# Reading an antibody interface on an actinomycete oxidoreductase

The binder covers a patch of short helices, loops and exposed strand on an NAD(P)-dependent oxidoreductase from Actinomycetes. Small nonpolar side chains lie there among arginines and glutamates. The binder is an antibody Fv, and its residues are always marked heavy or light.

Target: MRGADMSEHVSAPGGVVRRVGFIGLGSQGGPMARRIAESGFPTTLWARRPAAVEPFADTPAAVAASPAELGAACDLVCVCVVDDAGVEEVVGGVLPEMAEGGIIAVHSTVHPDTCRRLAERAAARGVDLVDAPVSGGERPRCAGACW

Starting design: VH: EVQLQESGPSLVKPSQTLSLTCSVTGDSIEYDAWSWIRKFPGNKLEYMGYIYYEEYTYYHPSLKSRISITRDTSKNQYYLQLNSVTTEDTATYYCARSIMDYWGQGTSVTVSS VL: DIVLTQSPATLSVTPGDSVSLSCRASQSVSFQLHWYQQKSHESPRLLIKYADRLDSGIPSRFSGSGSGTDFTLSINSVETEDFGMYFCQQSNKGRYTFGGGTKLEIK

A model of the two together, with the target as the first chain:
């Protein structure tokens, strides 16, 4: 009985995460971002197309003006954009503003070389970059909490 | 180091258009939102608006009918246009990066007939 | 628009005093509240971002706290270079506004 009822909560990866950012609100990223925004974590959103954030007006989520602003605001940044070039551009904006101990989770399918190169750049600034691809489904990988 | 510098006229007549330029060095304007702020006599700050990646803009509601913010990434510059100015637009104008960790030196603009 | 009300309007202190400056929002801004210092004839300087994060190069005697509608900037042991204007600013949901400011002056 008690083994079936979870009495303790799972901590987010990489230590204490207080504030979550989500970049990329398309068909795959949108549902994931909504689950995070509804999870109780303070959530900040950004999308290349500003209109993509409008459906989230019914959530508590904040909206950043840029990836740099989102990076400065958040301890965990989730990225779900369409291709390697987009991931590199977004990470390039986010990373300089992130505090040490921050985490970038890449949910996009990217070439392993791209992920490794970005992870090395992040590590040089004390930031963990992890590959968390959304393989084949619209179901969010984290039900209510990304990490 | 990131540096911003405002330039433009120091005197504009009522009903004319105020046009200012912010020149940015040490960072590319492509990745951040870039802001205009003004300080009135009496130390009151007003956030005027920003432009960000893909040229999406935000304008303070009181200015929305007469403000325009644009950019030229090839020159690494962004611009303020404020139409139909009055003496109440007399202020020091600042440009700043969106997280406002870097500000220009400010340029004083007087609107007077 | 979200109105930010700063209090007190003026605070007169002696160097070495510890002080707290208040910023109250007319509606919740979550943690999207920032603090700036502006000395005479200078541009504003970011002190605290996102309620409680000290900006790079800012002395540790500055700290920020609060969330939602009530925010505080604290200065432990005011130094002579700290006198000037202090502004709060919110960035919630793309609507950016400033508070009216608090003047910190020497007694």
């Amino acid at each position: 009985m008690r083994g079936a009822d979870m009495s303790e909560h799972v901590s987010a990866p990489g230590g204490v995460v207080r504030r979550v950012g989500f970049i990329g609100l398309g068909s795959q990223g949108g549902p994931m971002a909504r689950r995070i925004a509804e999870s109780g974590f303070p959530t900040t959103l950004w999308a290349r197309r500003p209109a993509a954030v409008e459906p989230f007006a019914d959530t508590p989520a904040a909206v950043a003006a840029s990836p740099a602003e989102l990076g400065a605001a958040c301890d965990l940044v989730c990225v779900c954009v369409v291709d390697d070039a987009g991931v590199e551009e977004v990470v390039g904006g986010v990373l300089p503003e992130m505090a040490e101990g921050g985490i970038i989770a890449v949910h996009s399918t990217v070439h392993p070389d791209t992920c490794r190169r970005l992870a090395e750049r992040a590590a040089a600034r004390g930031v963990d970059l992890v590959d968390a691809p959304v393989s084949g489904g619209e179901r969010p990988r984290c039900a209510g909490a990304c990490w | 180091e990131v540096q911003l510098q405002e330039s433009g006229p120091s005197l504009v007549k009522p009903s004319q258009t105020l046009s200012l330029t912010c020149s940015v060095t040490g960072d590319s304007i492509e990745y951040d939102a870039w802001s205009w702020i003004r300080k009135f006599p009496g130390n009151k700050l007003e956030y005027m608006g920003y432009i960000y990646y893909e040229e999406y803009t935000y304008y303070h509601p009181s200015l929305k009918s007469r403000i325009s913010i644009t950019r030229d990434t090839s020159k690494n510059q962004y611009y303020l246009q404020l139409n139909s100015v009055t003496t109440e637009d007399t202020a020091t104008y600042y440009c700043a990066r969106s997280i406002m960790d870097y500000w220009g030196q400010g340029t004083s603009v007087t609107v007077s007939s | 628009d979200i109105v930010l009300t700063q209090s007190p309007a003026t605070l007169s202190v002696t160097p070495g005093d510890s002080v707290s400056l208040s910023c109250r929002a007319s509606q919740s801004v979550s943690f999207q509240l920032h603090w700036y210092q502006q000395k005479s004839h200078e541009s504003p300087r970011l002190l605290i971002k996102y309620a409680d994060r000290l900006d790079s190069g800012i002395p540790s005697r500055f700290s920020g706290s609060g969330s939602g509608t009530d925010f505080t900037l604290s200065i432990n042991s005011v130094e002579t270079e700290d006198f000037g204007m202090y502004f709060c600013q919110q960035s919630n949901k793309g609507r950016y506004t400033f508070g009216g400011g608090t003047k910190l002056e020497i007694k």

Numbering runs sequentially along each chain, without an antibody numbering scheme. All structures and outcomes here come from computer predictions of the interface, not from measurement. Each round tests an edit against the current lead, initially the starting design.

## Round 1: light D52W

Light Asp52, in CDR-L2, forms salt bridges with the target's Arg18 and Arg19. Claim: the D52W variant and the current lead are predicted to bind about equally. True or false?

Prediction: False; the variant binds far worse. It has no reliable modelled pose, so its contacts cannot be read. Losing the negative charge beside two arginines is a likely cause, and the added bulk may contribute.

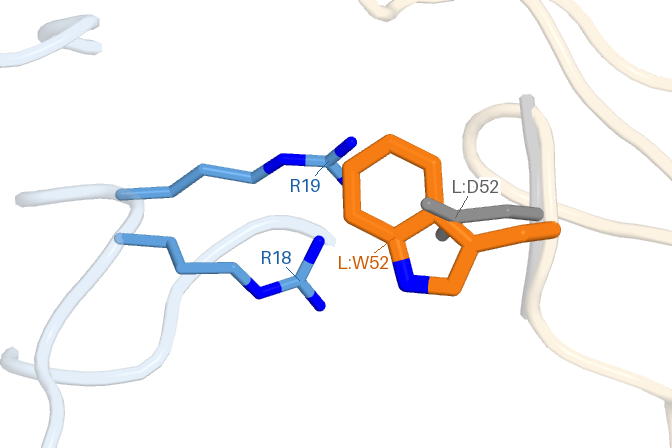
Light D52W laid onto the earlier design's pose near target Arg18 and Arg19, with the old side chain gray, the new one orange and target residues blue. These views use one predicted model apiece and draw its polar contacts as dashes; only those that persist from model to model count as bonds in the text.

## Round 2: heavy Y52I

Heavy Tyr52, in CDR-H2, only grazes the target's Trp46, Pro50 and Ala65. Would Y52I help or hurt the modelled interaction?

Prediction: Neither, really. Isoleucine just brushes Ala65, while light Asn92 gains packing on target Ala62. The ring apparently contributes little here, and tyrosine stays.

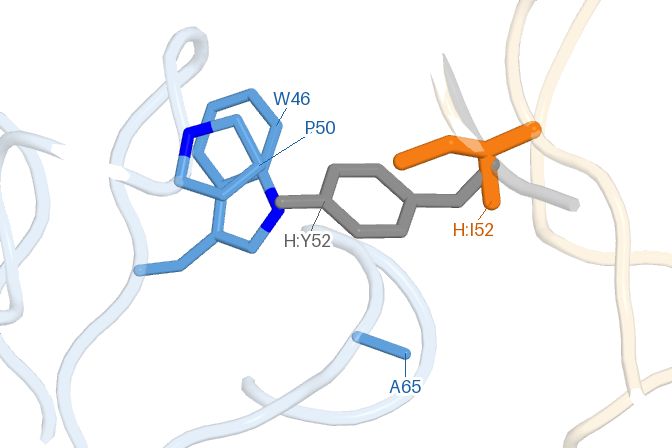
Heavy Y52I with target Trp46, Pro50 and Ala65.

## Round 3: heavy D101G

Heavy Asp101, in CDR-H3, sits near the target's Glu97, another negative charge. Will the target be bound less tightly in the model after D101G?

Prediction: No, about equally tightly. Glycine makes no lasting target contact. The repulsion may be too mild for its removal to matter, and the edit is not kept.

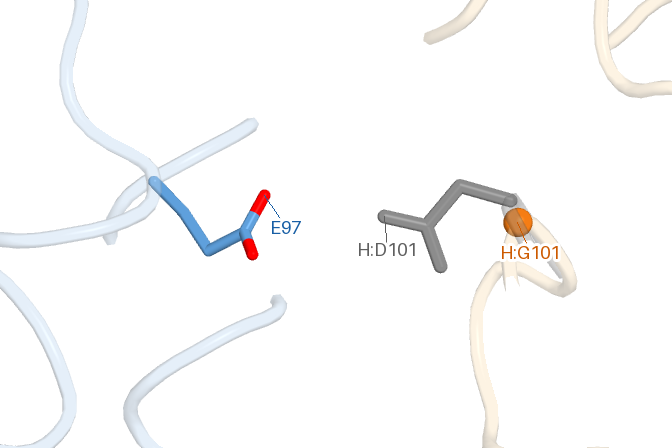
Heavy D101G with target Glu97.

## Round 4: heavy Y56D

Heavy Tyr56, in CDR-H2, rests against the target's Pro50. Claim: Y56D leaves predicted binding about where it is. True or false?

Prediction: True. Aspartate has no consistent contact, and heavy Asp32 now lies near the like-charged target Glu97. Light Asn92 gains contacts with target Ala62 and Val63, while light Lys93 loses its hydrogen bond to target Ala61. These shifts may cancel, and the current lead stands.

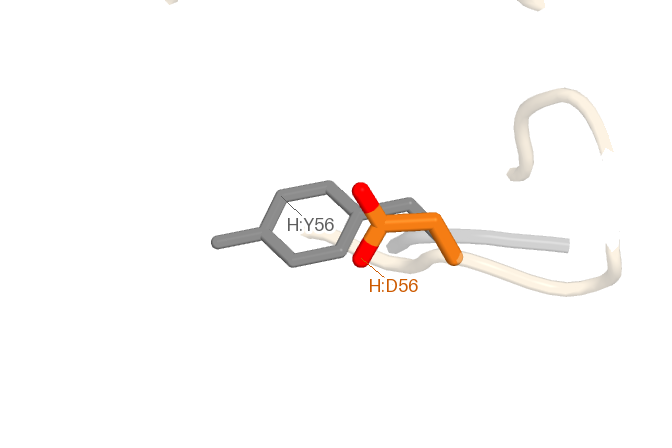
Heavy Y56D, with the old binder laid onto the new pose and no target residue near enough to draw.

## Round 5: heavy Y50W

Heavy Tyr50, in CDR-H2, packs against the target's Ala65. Does Y50W help or hurt predicted binding?

Prediction: It helps. Tryptophan packs against the same alanine, so no new partner explains the gain. Its broader ring may cover this small nonpolar residue more fully. This variant becomes the current lead.

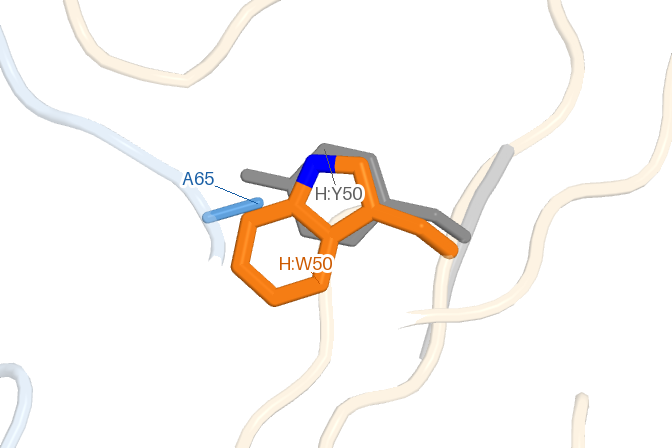
Heavy Y50W with target Ala65.

## Round 6: light D52R

Light Asp52 still pairs with the target's Arg18 and Arg19. Is the target expected to be held less tightly after D52R?

Prediction: Yes, far less tightly. The salt bridges give way to a positive charge beside Arg19, and light Lys93 loses its hydrogen bond to target Thr59. Together with the tryptophan result, this suggests that the site needs an acid. Aspartate stays.

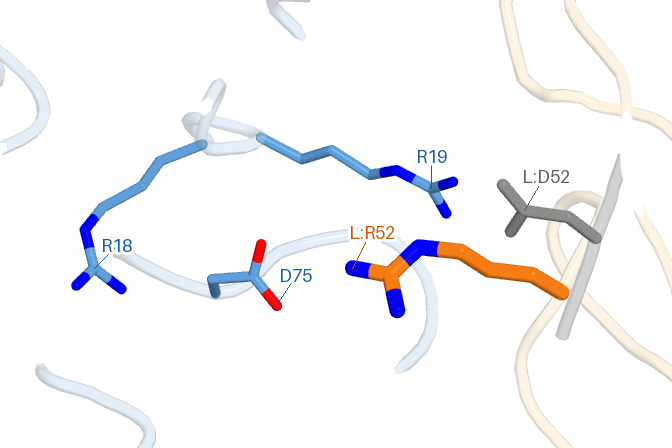
Light D52R with target Arg18, Arg19 and Asp75.

## Round 7: light K93Y

Light Lys93, in CDR-L3, hydrogen-bonds to the backbone of the target's Thr59 and Ala61. Claim: the K93Y variant matches the current lead in predicted binding. True or false?

Prediction: False; the variant binds better. Tyrosine packs against target Val63, and their backbones share a hydrogen bond. Light Asn92 also bonds to the Val63 backbone and packs on target Ala62. Heavy Ala33 and Tyr56 lose packing on target Ala65 and Trp46, respectively, but the closer seating of CDR-L3 seems to outweigh that. The edit is carried forward.

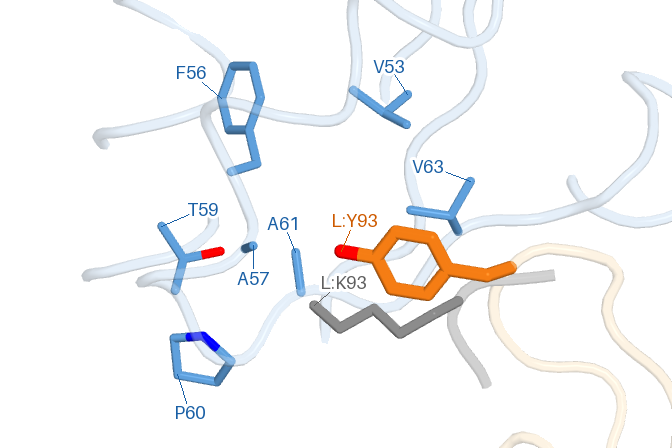
Light K93Y with target Val53, Phe56, Ala57, Thr59, Pro60, Ala61 and Val63.

## Round 8: light Y93N

Light Tyr93 now holds the target's Val63 through both packing and a backbone hydrogen bond. Would Y93N help or hurt in the model?

Prediction: Hurt. Asparagine keeps the bond between backbones but loses the packing, and light Asn92 no longer bonds to Val63. The ring's nonpolar surface therefore seems to matter, so tyrosine remains.

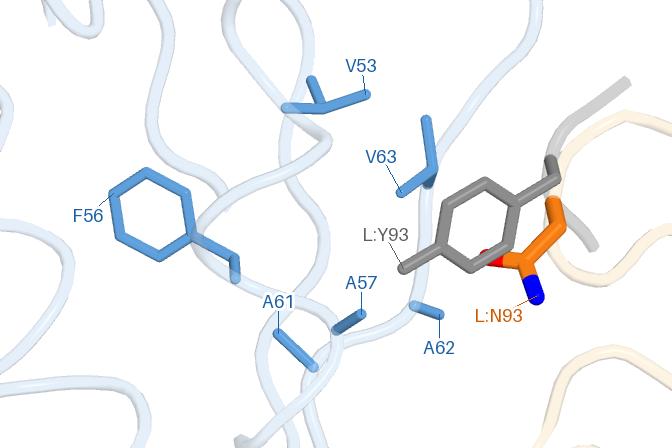
Light Y93N with target Val53, Phe56, Ala57, Ala61, Ala62 and Val63.

## Round 9: light G94R

Light Gly94, in CDR-L3, makes only glancing contact with the target's Val63 and Ala65. Will predicted binding be looser after G94R?

Prediction: Yes, looser. Arginine packs on Val63, and heavy Ala33 regains Ala65. However, light Asn92 and Tyr93 lose their hydrogen bonds to Val63, and Asn92 leaves target Ala62. The new side chain probably unseats the loop, and the edit is dropped.

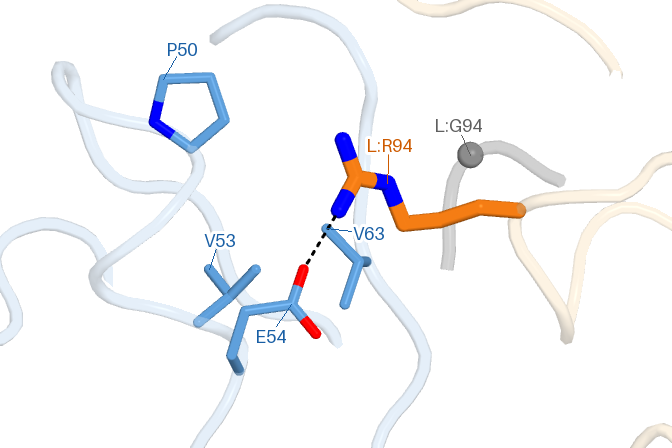
Light G94R, with the old binder laid onto the new pose, near target Pro50, Val53, Glu54 and Val63.

## Round 10: light R53E

Light Arg53, in CDR-L2, hydrogen-bonds to the backbone of the target's Ala72. Claim: R53E makes little difference to computed binding. True or false?

Prediction: False; the variant binds worse. Glutamate gains a salt bridge with target Arg19, and light Ser91 bonds to target Glu69, but the Ala72 bond is gone. Arg19 already pairs with light Asp52, so a second acid may add too little to cover the loss. Arginine stays.

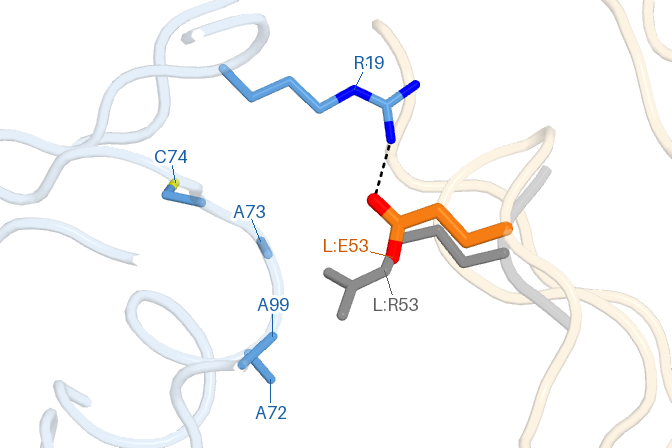
Light R53E with target Arg19, Ala72, Ala73, Cys74 and Ala99.

## Round 11: light Y50P

Light Tyr50, in CDR-L2, lies against the target's Ala72 and Ala73. It hydrogen-bonds to target Arg19 through its own backbone, and also to the backbone of target Glu69. Would Y50P help or hurt predicted affinity?

Prediction: Hurt, and badly. Proline keeps the Arg19 bond and touches both alanines, but the Glu69 bond goes, as does light Gln32's bond to target Thr44. New contacts from heavy Ser98 and Ile99 do not compensate. Proline may offer too little flat surface or strain the loop, and it is not kept.

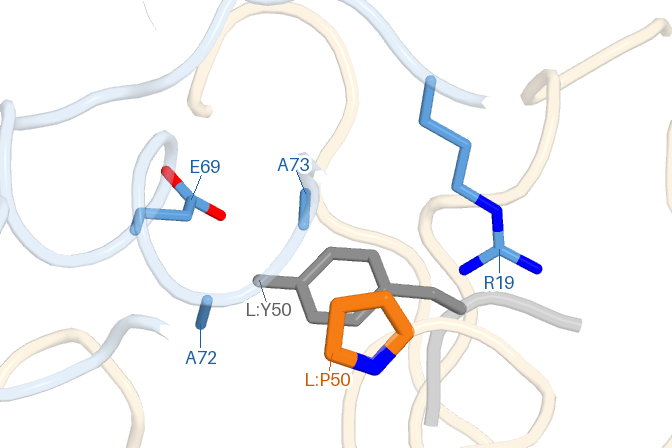
Light Y50P with target Arg19, Glu69, Ala72 and Ala73.

## Round 12: light G94A

Light Gly94 skims the target's Val63 and Ala65, and G94A adds just a methyl group. Will the modelled grip be weaker?

Prediction: Yes, much weaker. Alanine finds no stable contact, and light Asn92 and Tyr93 lose the same contacts as with arginine, although heavy Tyr56 and Ser98 gain some. The loop may need a backbone shape that only glycine adopts easily. Glycine stays.

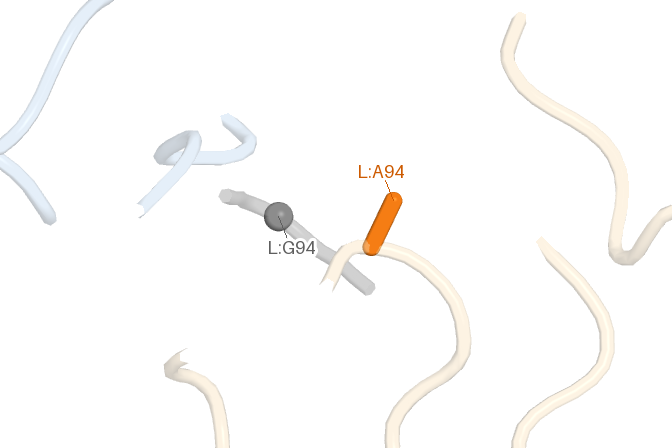
Light G94A, with the old binder laid onto the new pose and no target residue within drawing range.

## Round 13: heavy A33V

Heavy Ala33, in CDR-H1, scarcely reaches the target's Ser66. Claim: the A33V variant and the current lead are expected to bind about equally. True or false?

Prediction: False; the variant binds better. Valine packs against target Ala65, which heavy Trp50 also covers. Its extra methyl groups probably fill a small gap there. This variant takes over as the current lead.

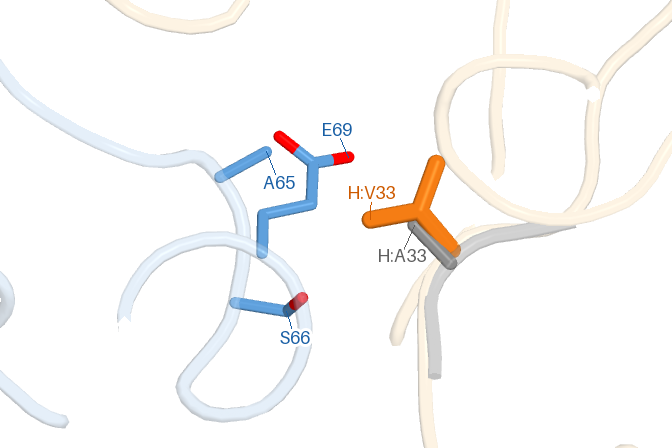
Heavy A33V with target Ala65, Ser66 and Glu69.

## Round 14: light Y50H

Light Tyr50 still covers the target's Ala72 and Ala73 and bonds to its Arg19 and Glu69. Does Y50H help or hurt the computed interaction?

Prediction: Neither, really. Histidine keeps the packing and the Arg19 bond, while heavy Asp32, heavy Tyr53 and light Ser91 gain contacts. The Glu69 backbone bond disappears, so that loss alone probably does not explain the proline result. The current lead is unchanged.

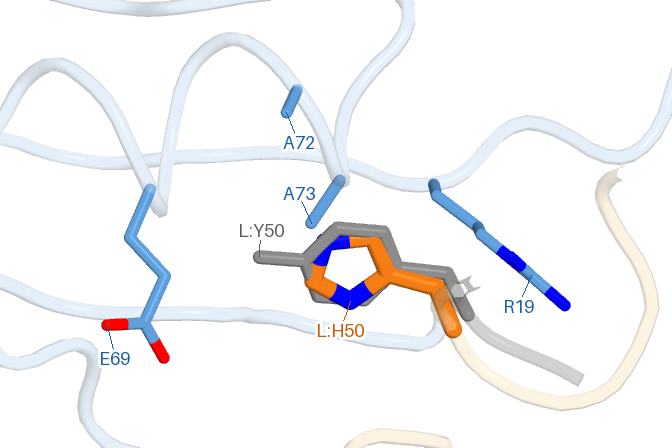
Light Y50H with target Arg19, Glu69, Ala72 and Ala73.

## Round 15: light Y50W

Y50W puts a larger ring where light Tyr50 meets the target's Arg19, Glu69, Ala72 and Ala73. Is binding predicted to be less tight?

Prediction: No, about equally tight. Tryptophan keeps the Arg19 bond and alanine packing, packs on Glu69, and bonds to the backbone of Ala72 instead of Glu69. Aromatic rings of several sizes appear to suit this helix face. Tyrosine is retained.

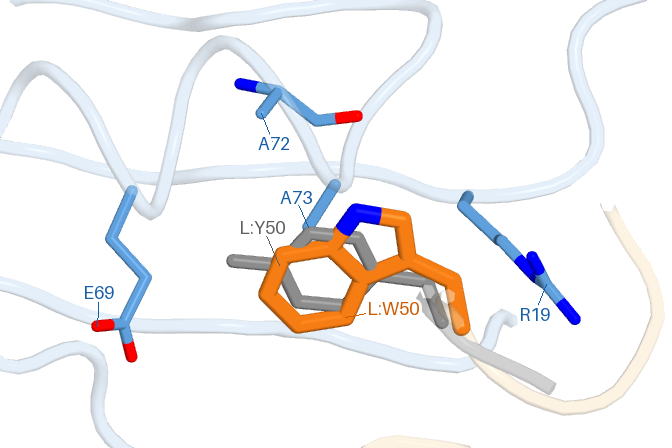
Light Y50W with target Arg19, Glu69, Ala72 and Ala73.

## Round 16: heavy R97K

Heavy Arg97, in CDR-H3, forms a salt bridge with the target's Glu97. Claim: R97K leaves predicted affinity about the same. True or false?

Prediction: True. Lysine hardly touches the glutamate, so either the bridge adds little or a nearby positive charge is enough. The edit is not adopted.

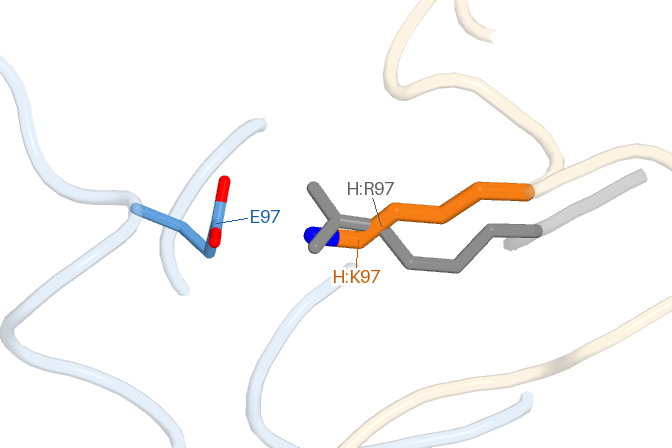
Heavy R97K with target Glu97.

## Round 17: light G94V

Light Gly94 remains in faint contact with the target's Val63 and Ala65. Would G94V help or hurt modelled binding?

Prediction: Hurt, by a wide margin. Valine packs on Val63 and heavy Tyr53 on target Arg48, yet light Asn92 and Tyr93 again lose their hydrogen bonds to Val63. Every side chain tried here seems to disturb the loop, though the contacts do not explain why arginine costs less. Glycine is kept.

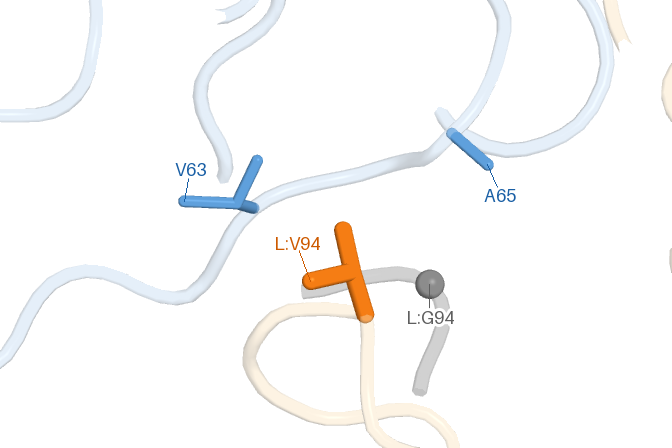
Light G94V with target Val63 and Ala65.

## The resulting design

The best design combines heavy Y50W, light K93Y and heavy A33V. Its interface is modelled with confidence, and it is predicted to bind far better than the start.

Final design: VH: EVQLQESGPSLVKPSQTLSLTCSVTGDSIEYDVWSWIRKFPGNKLEYMGWIYYEEYTYYHPSLKSRISITRDTSKNQYYLQLNSVTTEDTATYYCARSIMDYWGQGTSVTVSS VL: DIVLTQSPATLSVTPGDSVSLSCRASQSVSFQLHWYQQKSHESPRLLIKYADRLDSGIPSRFSGSGSGTDFTLSINSVETEDFGMYFCQQSNYGRYTFGGGTKLEIK

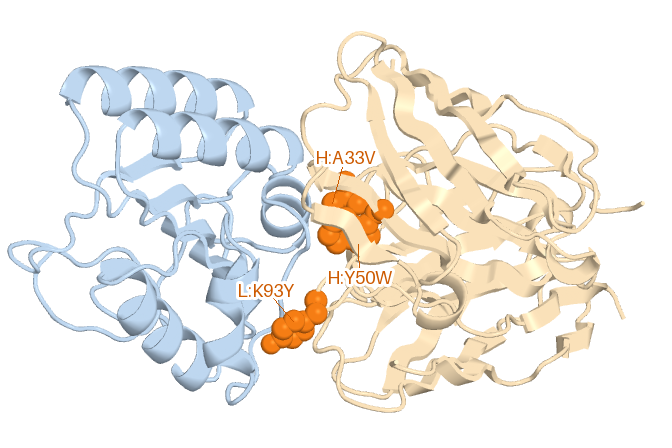
The whole final complex, with the target pale blue, the binder pale orange and side chains that differ from the start as orange spheres.

## What this target wants from a binder

The predictions favor nonpolar cover over the target's Val63 and Ala65: tryptophan at heavy 50, valine at heavy 33 and tyrosine at light 93. They also favor glycine at light 94, which appears to let its neighbors hydrogen-bond to the Val63 backbone.

In CDR-L2, they favor aspartate at light 52 facing target Arg18 and Arg19, an aromatic ring at light 50 over target Ala72 and Ala73, and arginine at light 53 reaching the Ala72 backbone. Heavy 52, 56, 97 and 101 each tolerate the one replacement tried, without a predicted gain.

The changes to avoid, according to the models, are losing the acid at light 52, adding one at light 53, placing proline at light 50, trading the ring at light 93 for a small polar group, and giving light 94 a side chain.